The target is the replicative DNA helicase loader DnaB from Bacillales: MKKDLNEPDFIRFCETASPLEMVSELTNGNIRGLEMLALRTLANRRQLPAVVVNVLLVYFFSTFANKVYDRNDLSRMYDYWATKHVLTFAQAKEMTQNDINVLLQRLK

The starting binder is a nanobody (VHH): QVQLQESGGGLVQPGGSLRLSCAASGGTLSTISMSWVRQAPGEGREWVSSIIWDGGPTYYADSVKGRFTIARDNVKNTLYLLMDSLKSDDTAVYYCAKLVLVDSYDGTWHWGQGTQVTVSS

Here is the predicted structure of the unmutated complex.
Amino acid sequence: MKKDLNEPDFIRFCETASPLEMVSELTNGNIRGLEMLALRTLANRRQLPAVVVNVLLVYFFSTFANKVYDRNDLSRMYDYWATKHVLTFAQAKEMTQNDINVLLQRLK
Amino acid sequence: QVQLQESGGGLVQPGGSLRLSCAASGGTLSTISMSWVRQAPGEGREWVSSIIWDGGPTYYADSVKGRFTIARDNVKNTLYLLMDSLKSDDTAVYYCAKLVLVDSYDGTWHWGQGTQVTVSS
């Protein structure tokens, strides 16, 4: 499956997958303890719909899959999107247009 | 819960082939991720290959791409690793691993006992 927010099958996957299923796809099945910890930072947050969380994961792991990263950057980005009222797939996709590294530097 | 039993390891010459099997009992293969992971003597565990979902895409570590093939047979409840063009660097214990969902955000790896593969001239 092509991991592209413009591809219909991938959009459907964002709409239907659990966050763990999404991360499994984004990491090619190589899920480390780091990914488990990163996902746990989101487990008690309830502000963003599941499809939006999955687009956030695409945005984050397009840069960070199989690399070293700060697991708290995932929850920082979640909270930022929550303050921006990102509530639909289309809104989430628009948020992915900017370089995540630039945004994370600004949010720290 | 589910038990995983690897088999098919052995001694083989460089350039040779082996087919590893991982039989699941007490449960099914994972619909999220089934993986092969190996551990060479004195080293940490190294991810080798995964198959995502039931019949979904397959992925490989760069060190084995083009030589190894992962497959699953849901009727036999068995995961396979076909290893071709084996090299001495492939010598390791090979573990089958099942990703088990705890909830939507959390999972755990369930491991088999391992099967030894030795590539030596």

The site is mostly helical. The binder's CDR3 covers target L20 and a nonpolar patch of P19, L39, L42 and A43, while CDR2 faces target M1, F13, E25 and the loop around G29. Numbering is sequential along each chain, with no antibody scheme applied. All structures and binding changes are computed, and none is confirmed by measurement. Each round is compared with the working design, the best variant so far.

## Round 1: L99P

Introduced into the starting design, L99P produces a large predicted loss in binding. Binder L99 in CDR3 rests against target L20, and the proline variant has no reliable placement on the target. Proline may both remove that contact and distort the loop's base.

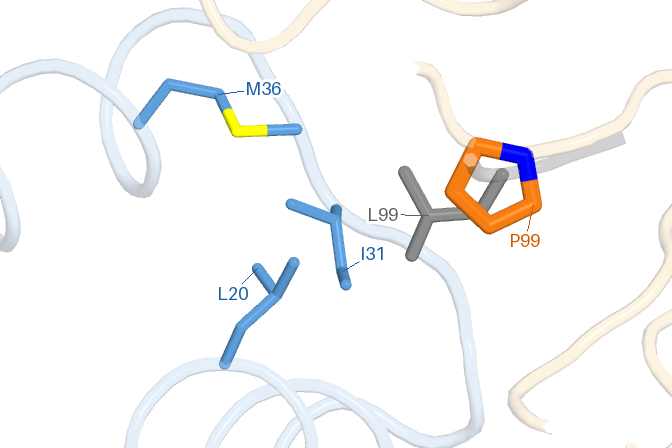
L99P laid onto the earlier pose, with the old side chain gray, the new one orange and target L20, I31 and M36 blue. Each close-up shows one of several predicted models, with close polar atoms joined by dashes; the text follows the consensus of the predictions, so the two can differ.

## Round 2: Y105L

For the Y105L variant, predicted binding deteriorates sharply. The CDR3 tyrosine spans target P19, L39, L42 and A43, whereas leucine yields no convincing complex. Hydrophobicity alone seems insufficient on this patch, which may need the broad ring.

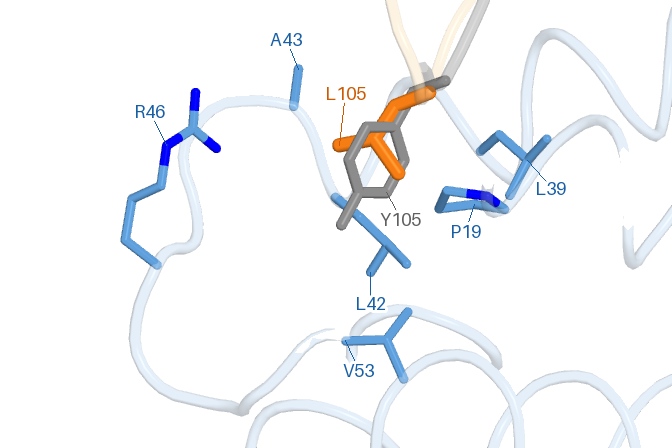
Y105L beside target P19, L39, L42 and A43.

## Round 3: S50A and G107R

The S50A, G107R variant is expected to bind far more weakly than the working design, and its position is uncertain. Alanine lacks the hydroxyl of binder S50, a CDR2 residue that hydrogen-bonds to the target G29 backbone. Arginine adds bulk where CDR3 G107 only grazes target L20 and M36. Either could be responsible.

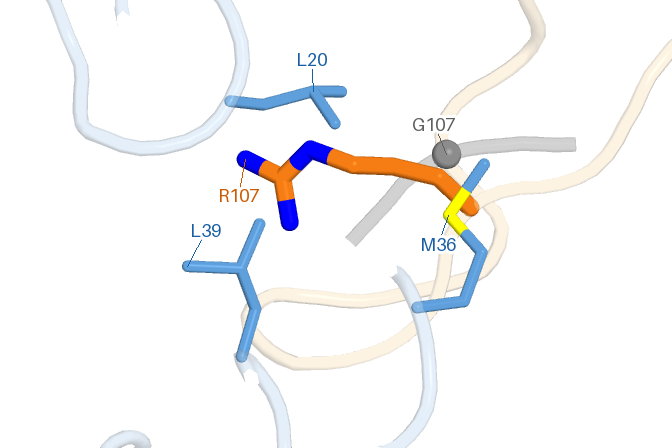
G107R laid onto the earlier pose, near target L20, M36 and L39.

## Round 4: L99F and Y105A

Swapped into the working design, L99F and Y105A severely impair modelled binding. No dependable complex emerges. Phenylalanine may crowd target L20, and alanine removes the ring covering the target's P19 patch, but their effects cannot be separated.

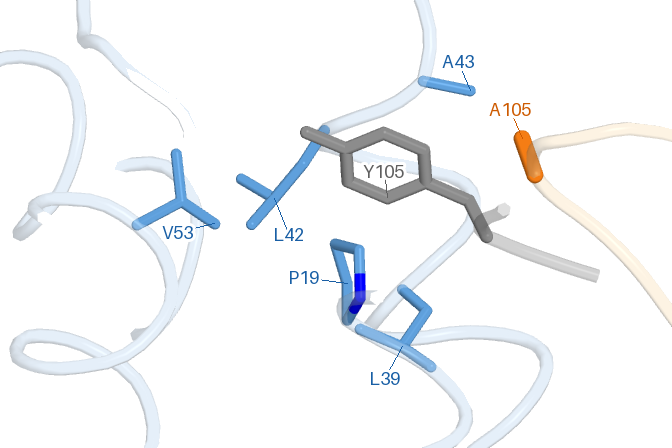
Y105A laid onto the earlier pose, facing target P19, L39, L42 and A43.

## Round 5: S104F

S104F produces a predicted loss in binding. Binder S104 in CDR3 shares a backbone hydrogen bond with target L20. Phenylalanine gives this up to lie against target P19, while binder I32 and I52 gain contact with target L20 and S24, respectively. The added packing apparently cannot replace the bond.

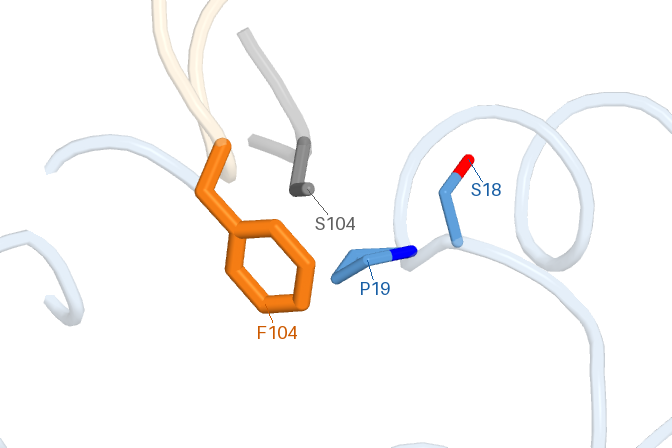
S104F beside target S18 and P19.

## Round 6: P57F

For the P57F variant, predicted binding improves. The CDR2 proline hardly reaches target E25, while phenylalanine settles against target M1. An aromatic face suits methionine's flexible, nonpolar side chain, which plausibly explains the gain. P57F enters the working design.

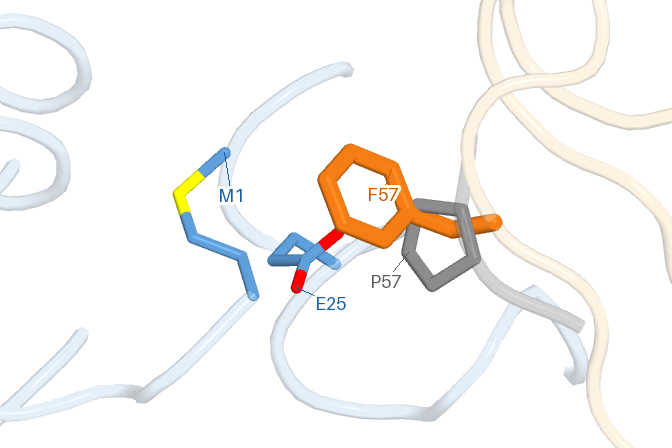
P57F with target M1 and E25.

## Round 7: S104Y and T108W

The S104Y, T108W variant is expected to bind much more weakly than the working design. In CDR3, S104 bonds to the target L20 backbone and T108 skims target M36. With both enlarged, the binder cannot be placed reliably, perhaps because either ring disturbs the loop.

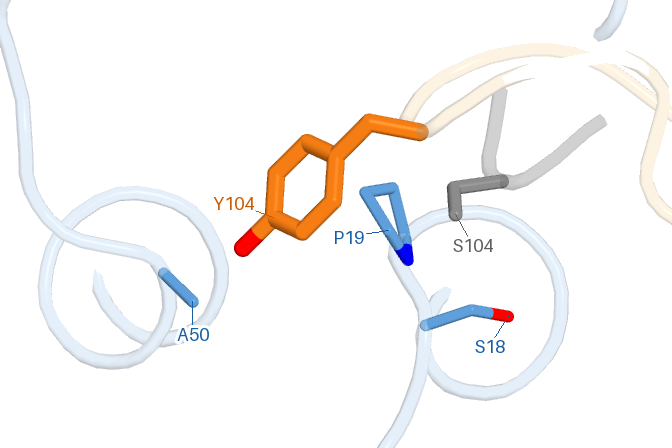
S104Y near target S18, P19 and A50.

## Round 8: Y59Q

The Y59Q substitution greatly impairs computed binding. Binder Y59 in CDR2 hydrogen-bonds to target E25 and leans on target N28. Glutamine leaves the complex unresolved. It can form hydrogen bonds too, but probably lacks the ring's reach and packing surface.

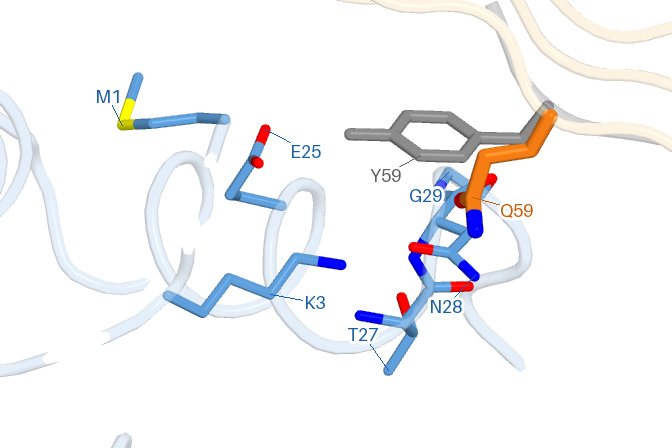
Y59Q laid onto the earlier pose, among target K3, E25 and N28.

## Round 9: Y105R

Introduced into the working design, Y105R produces a large predicted loss in binding. Tyrosine here covers target P19, L42 and A43, and arginine gives no trustworthy arrangement. Together with Y105L, this suggests that neither a charged chain nor a smaller aliphatic one replaces the ring.

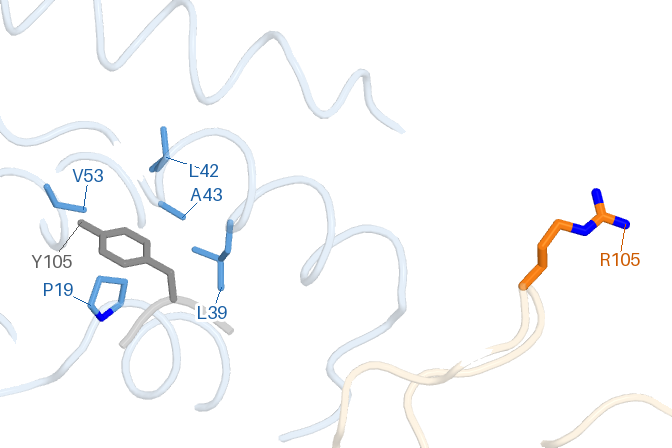
Y105R laid onto the earlier pose, against target P19, L42 and A43.

## Round 10: D54R and F57I

For the D54R, F57I variant, modelled binding improves. Binder D54 in CDR2 has no lasting contact, but arginine lies along target F13 and T16, hydrogen-bonds to T16 and forms a salt bridge with target E21. Binder I57 still touches target M1.

Elsewhere, binder Y105 regains target L39, while binder I32, S33 and W109 lose hydrogen bonds. Reversing the charge near a glutamate is an attractive explanation, though neither substitution is tested alone. Both are carried forward.

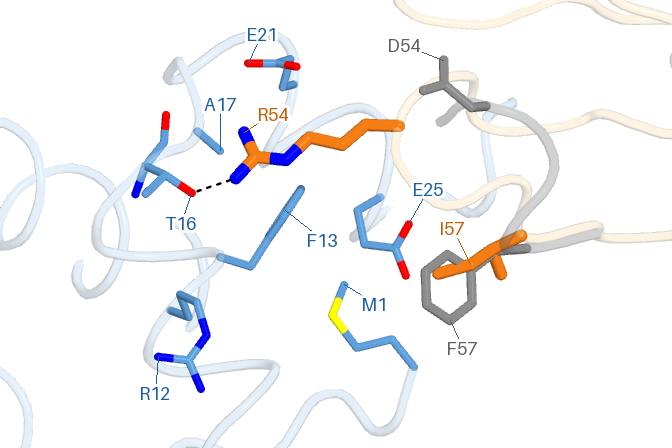
D54R and F57I, with the old binder laid onto the new pose, near target M1, F13, T16 and E21.

## Round 11: G107Y

The G107Y variant is predicted to bind far more weakly than the working design. Glycine sits at the edge of target L20 and M36, and tyrosine leaves no credible complex. The loop may need glycine's small size or its backbone freedom.

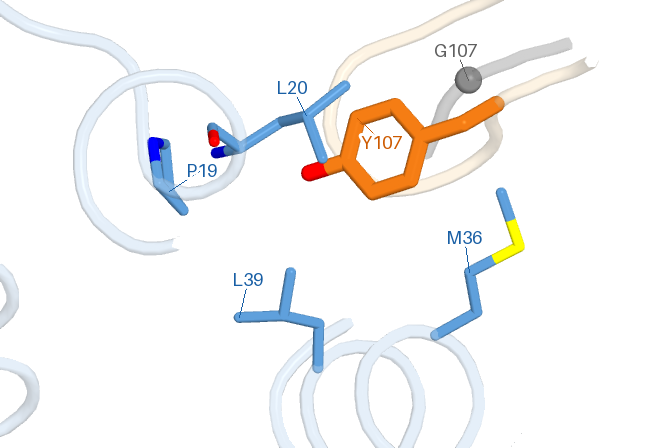
G107Y beside target P19, L20, M36 and L39.

## Round 12: Y59F and S104G

Swapped in together, Y59F and S104G strongly impair predicted binding. Binder F59 loses the hydrogen bond to target E25 and contacts target M1, F10, F13 and E25, while binder G104 keeps the backbone bond to target L20. The binder shifts, gaining contacts around target F13 as its W47 and S50 lose interactions with target N30 and G29. The missing hydroxyl or a looser CDR3 could be responsible.

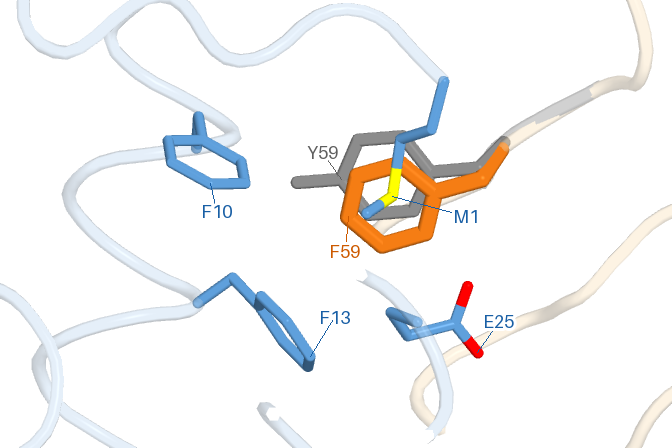
Y59F, with the old binder laid onto the new pose, near target M1, F10, F13 and E25.

## Round 13: T108I

T108I produces a computed gain in binding. Neither residue at this CDR3 position touches the target consistently, so direct contacts do not explain the result. Binder Y105 now also reaches target V53, possibly through a change in loop shape. T108I is kept.

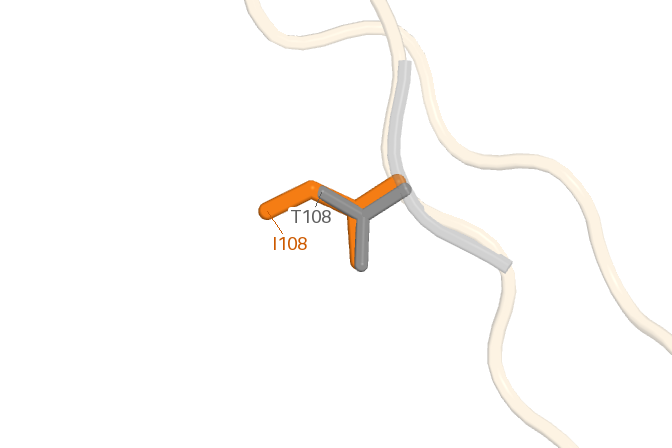
T108I, with no target residue close enough to draw.

## Round 14: S50Q and L101Q

For the S50Q, L101Q variant, predicted binding deteriorates markedly. Binder Q50 keeps the bond to target G29 and adds one to target S24. In CDR3, Q101 stays against target L20 and bonds to target S18. However, binder W47 loses target N28, and binder Y105 loses target V53. The new hydrogen bonds may not repay the lost packing and the cost of burying polar groups.

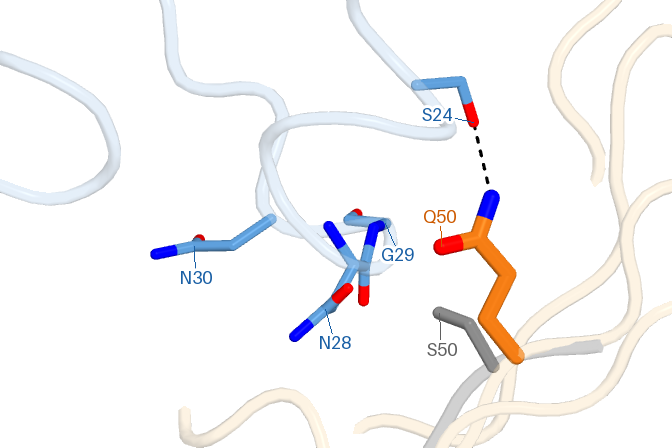
S50Q with target S24, N28, G29 and N30.

## Round 15: I57Y

The I57Y variant is expected to bind more strongly than the working design. Both side chains meet target M1, but with tyrosine, binder Y59 gains a hydrogen bond to that methionine's backbone. The ring may position the target's N-terminus more favorably. I57Y is carried forward.

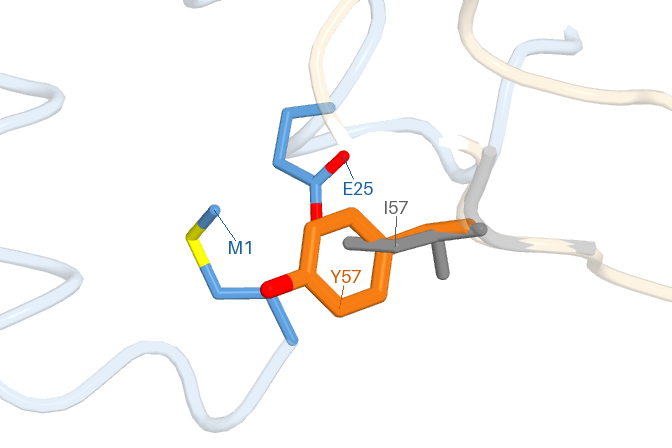
I57Y beside target M1 and E25.

## Round 16: L99K

The L99K substitution severely impairs modelled binding. Leucine's packing against target L20 gives way to glancing contact with target L20, I31 and M36. Binder W47 and S50 also release target N30 and G29. A charge is probably poorly tolerated among these nonpolar residues.

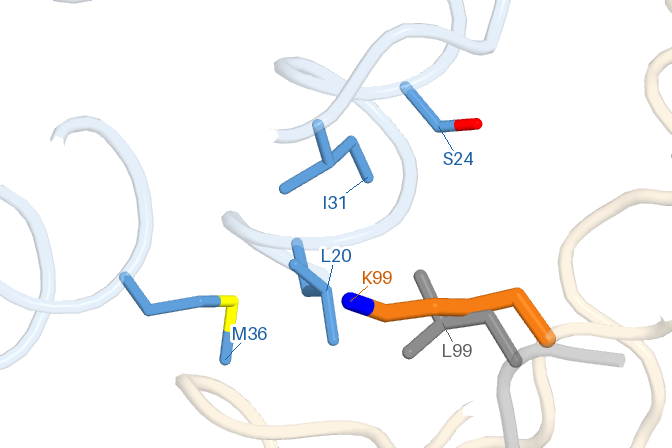
L99K among target L20, S24, I31 and M36.

## Round 17: I32N

Introduced into the working design, I32N produces a predicted loss in binding. The CDR1 isoleucine lies against target L20 and E21. Asparagine instead hydrogen-bonds to target S24, and binder Y105 loses target V53. Packing appears more valuable here than the polar contact.

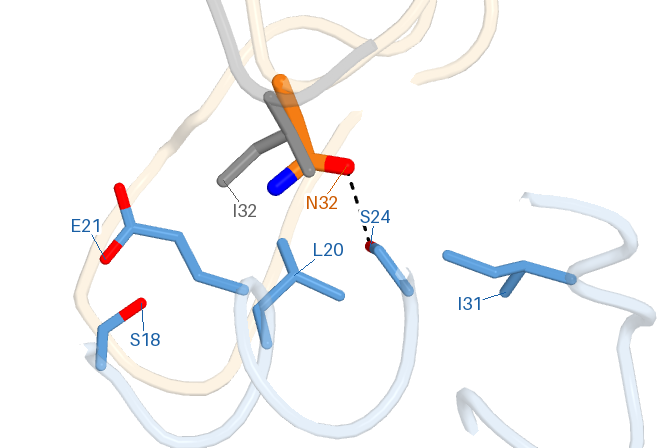
I32N near target L20, E21 and S24.

## Round 18: Y57L

For the Y57L variant, computed binding deteriorates. Leucine still contacts target M1, but binder Y59 loses its bond to that residue's backbone. This mirrors I57Y and suggests that tyrosine fits better than a branched aliphatic chain. Y57 stays.

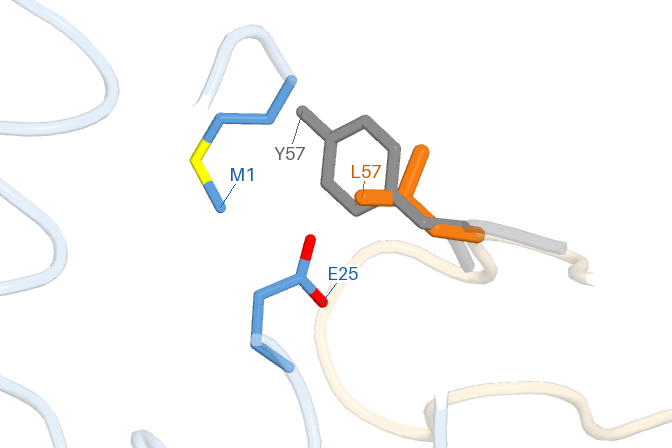
Y57L beside target M1 and E25.

## The resulting design

The best variant comes from round 15, carries D54R, P57Y and T108I relative to the start, and is predicted to bind far better, in a confidently modelled complex.

Its sequence is: QVQLQESGGGLVQPGGSLRLSCAASGGTLSTISMSWVRQAPGEGREWVSSIIWRGGYTYYADSVKGRFTIARDNVKNTLYLLMDSLKSDDTAVYYCAKLVLVDSYDGIWHWGQGTQVTVSS

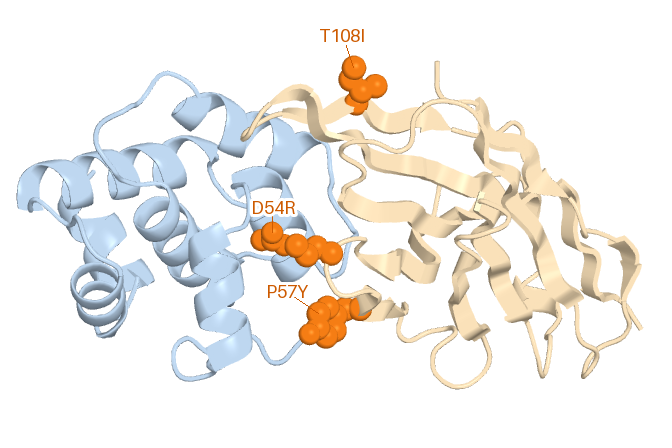
The final complex, with the target pale blue, the binder pale orange and side chains that differ from the start as orange spheres.

## What this target wants

In CDR3, the predictions favor leucines at 99 and 101 against target L20, supported by a nonpolar I32 from CDR1, and tyrosine at 105 across target P19, L39, L42, A43 and V53. They favor serine at 104 with its backbone bond, glycine at 107 and isoleucine over threonine at 108. Binder D106 pairs with target R40, though it is never varied.

In CDR2, the favored design has arginine at 54 beside target E21, tyrosine at 57 on target M1 and tyrosine at 59 bonding to target M1 and E25. Binder S50 and framework W47 hold the target's N28 to N30 loop.

The predictions argue against charge or proline at 99, removing the ring at 59 or 105, adding bulk at 104 or 107, and trading nonpolar packing around target L20 for extra hydrogen bonds.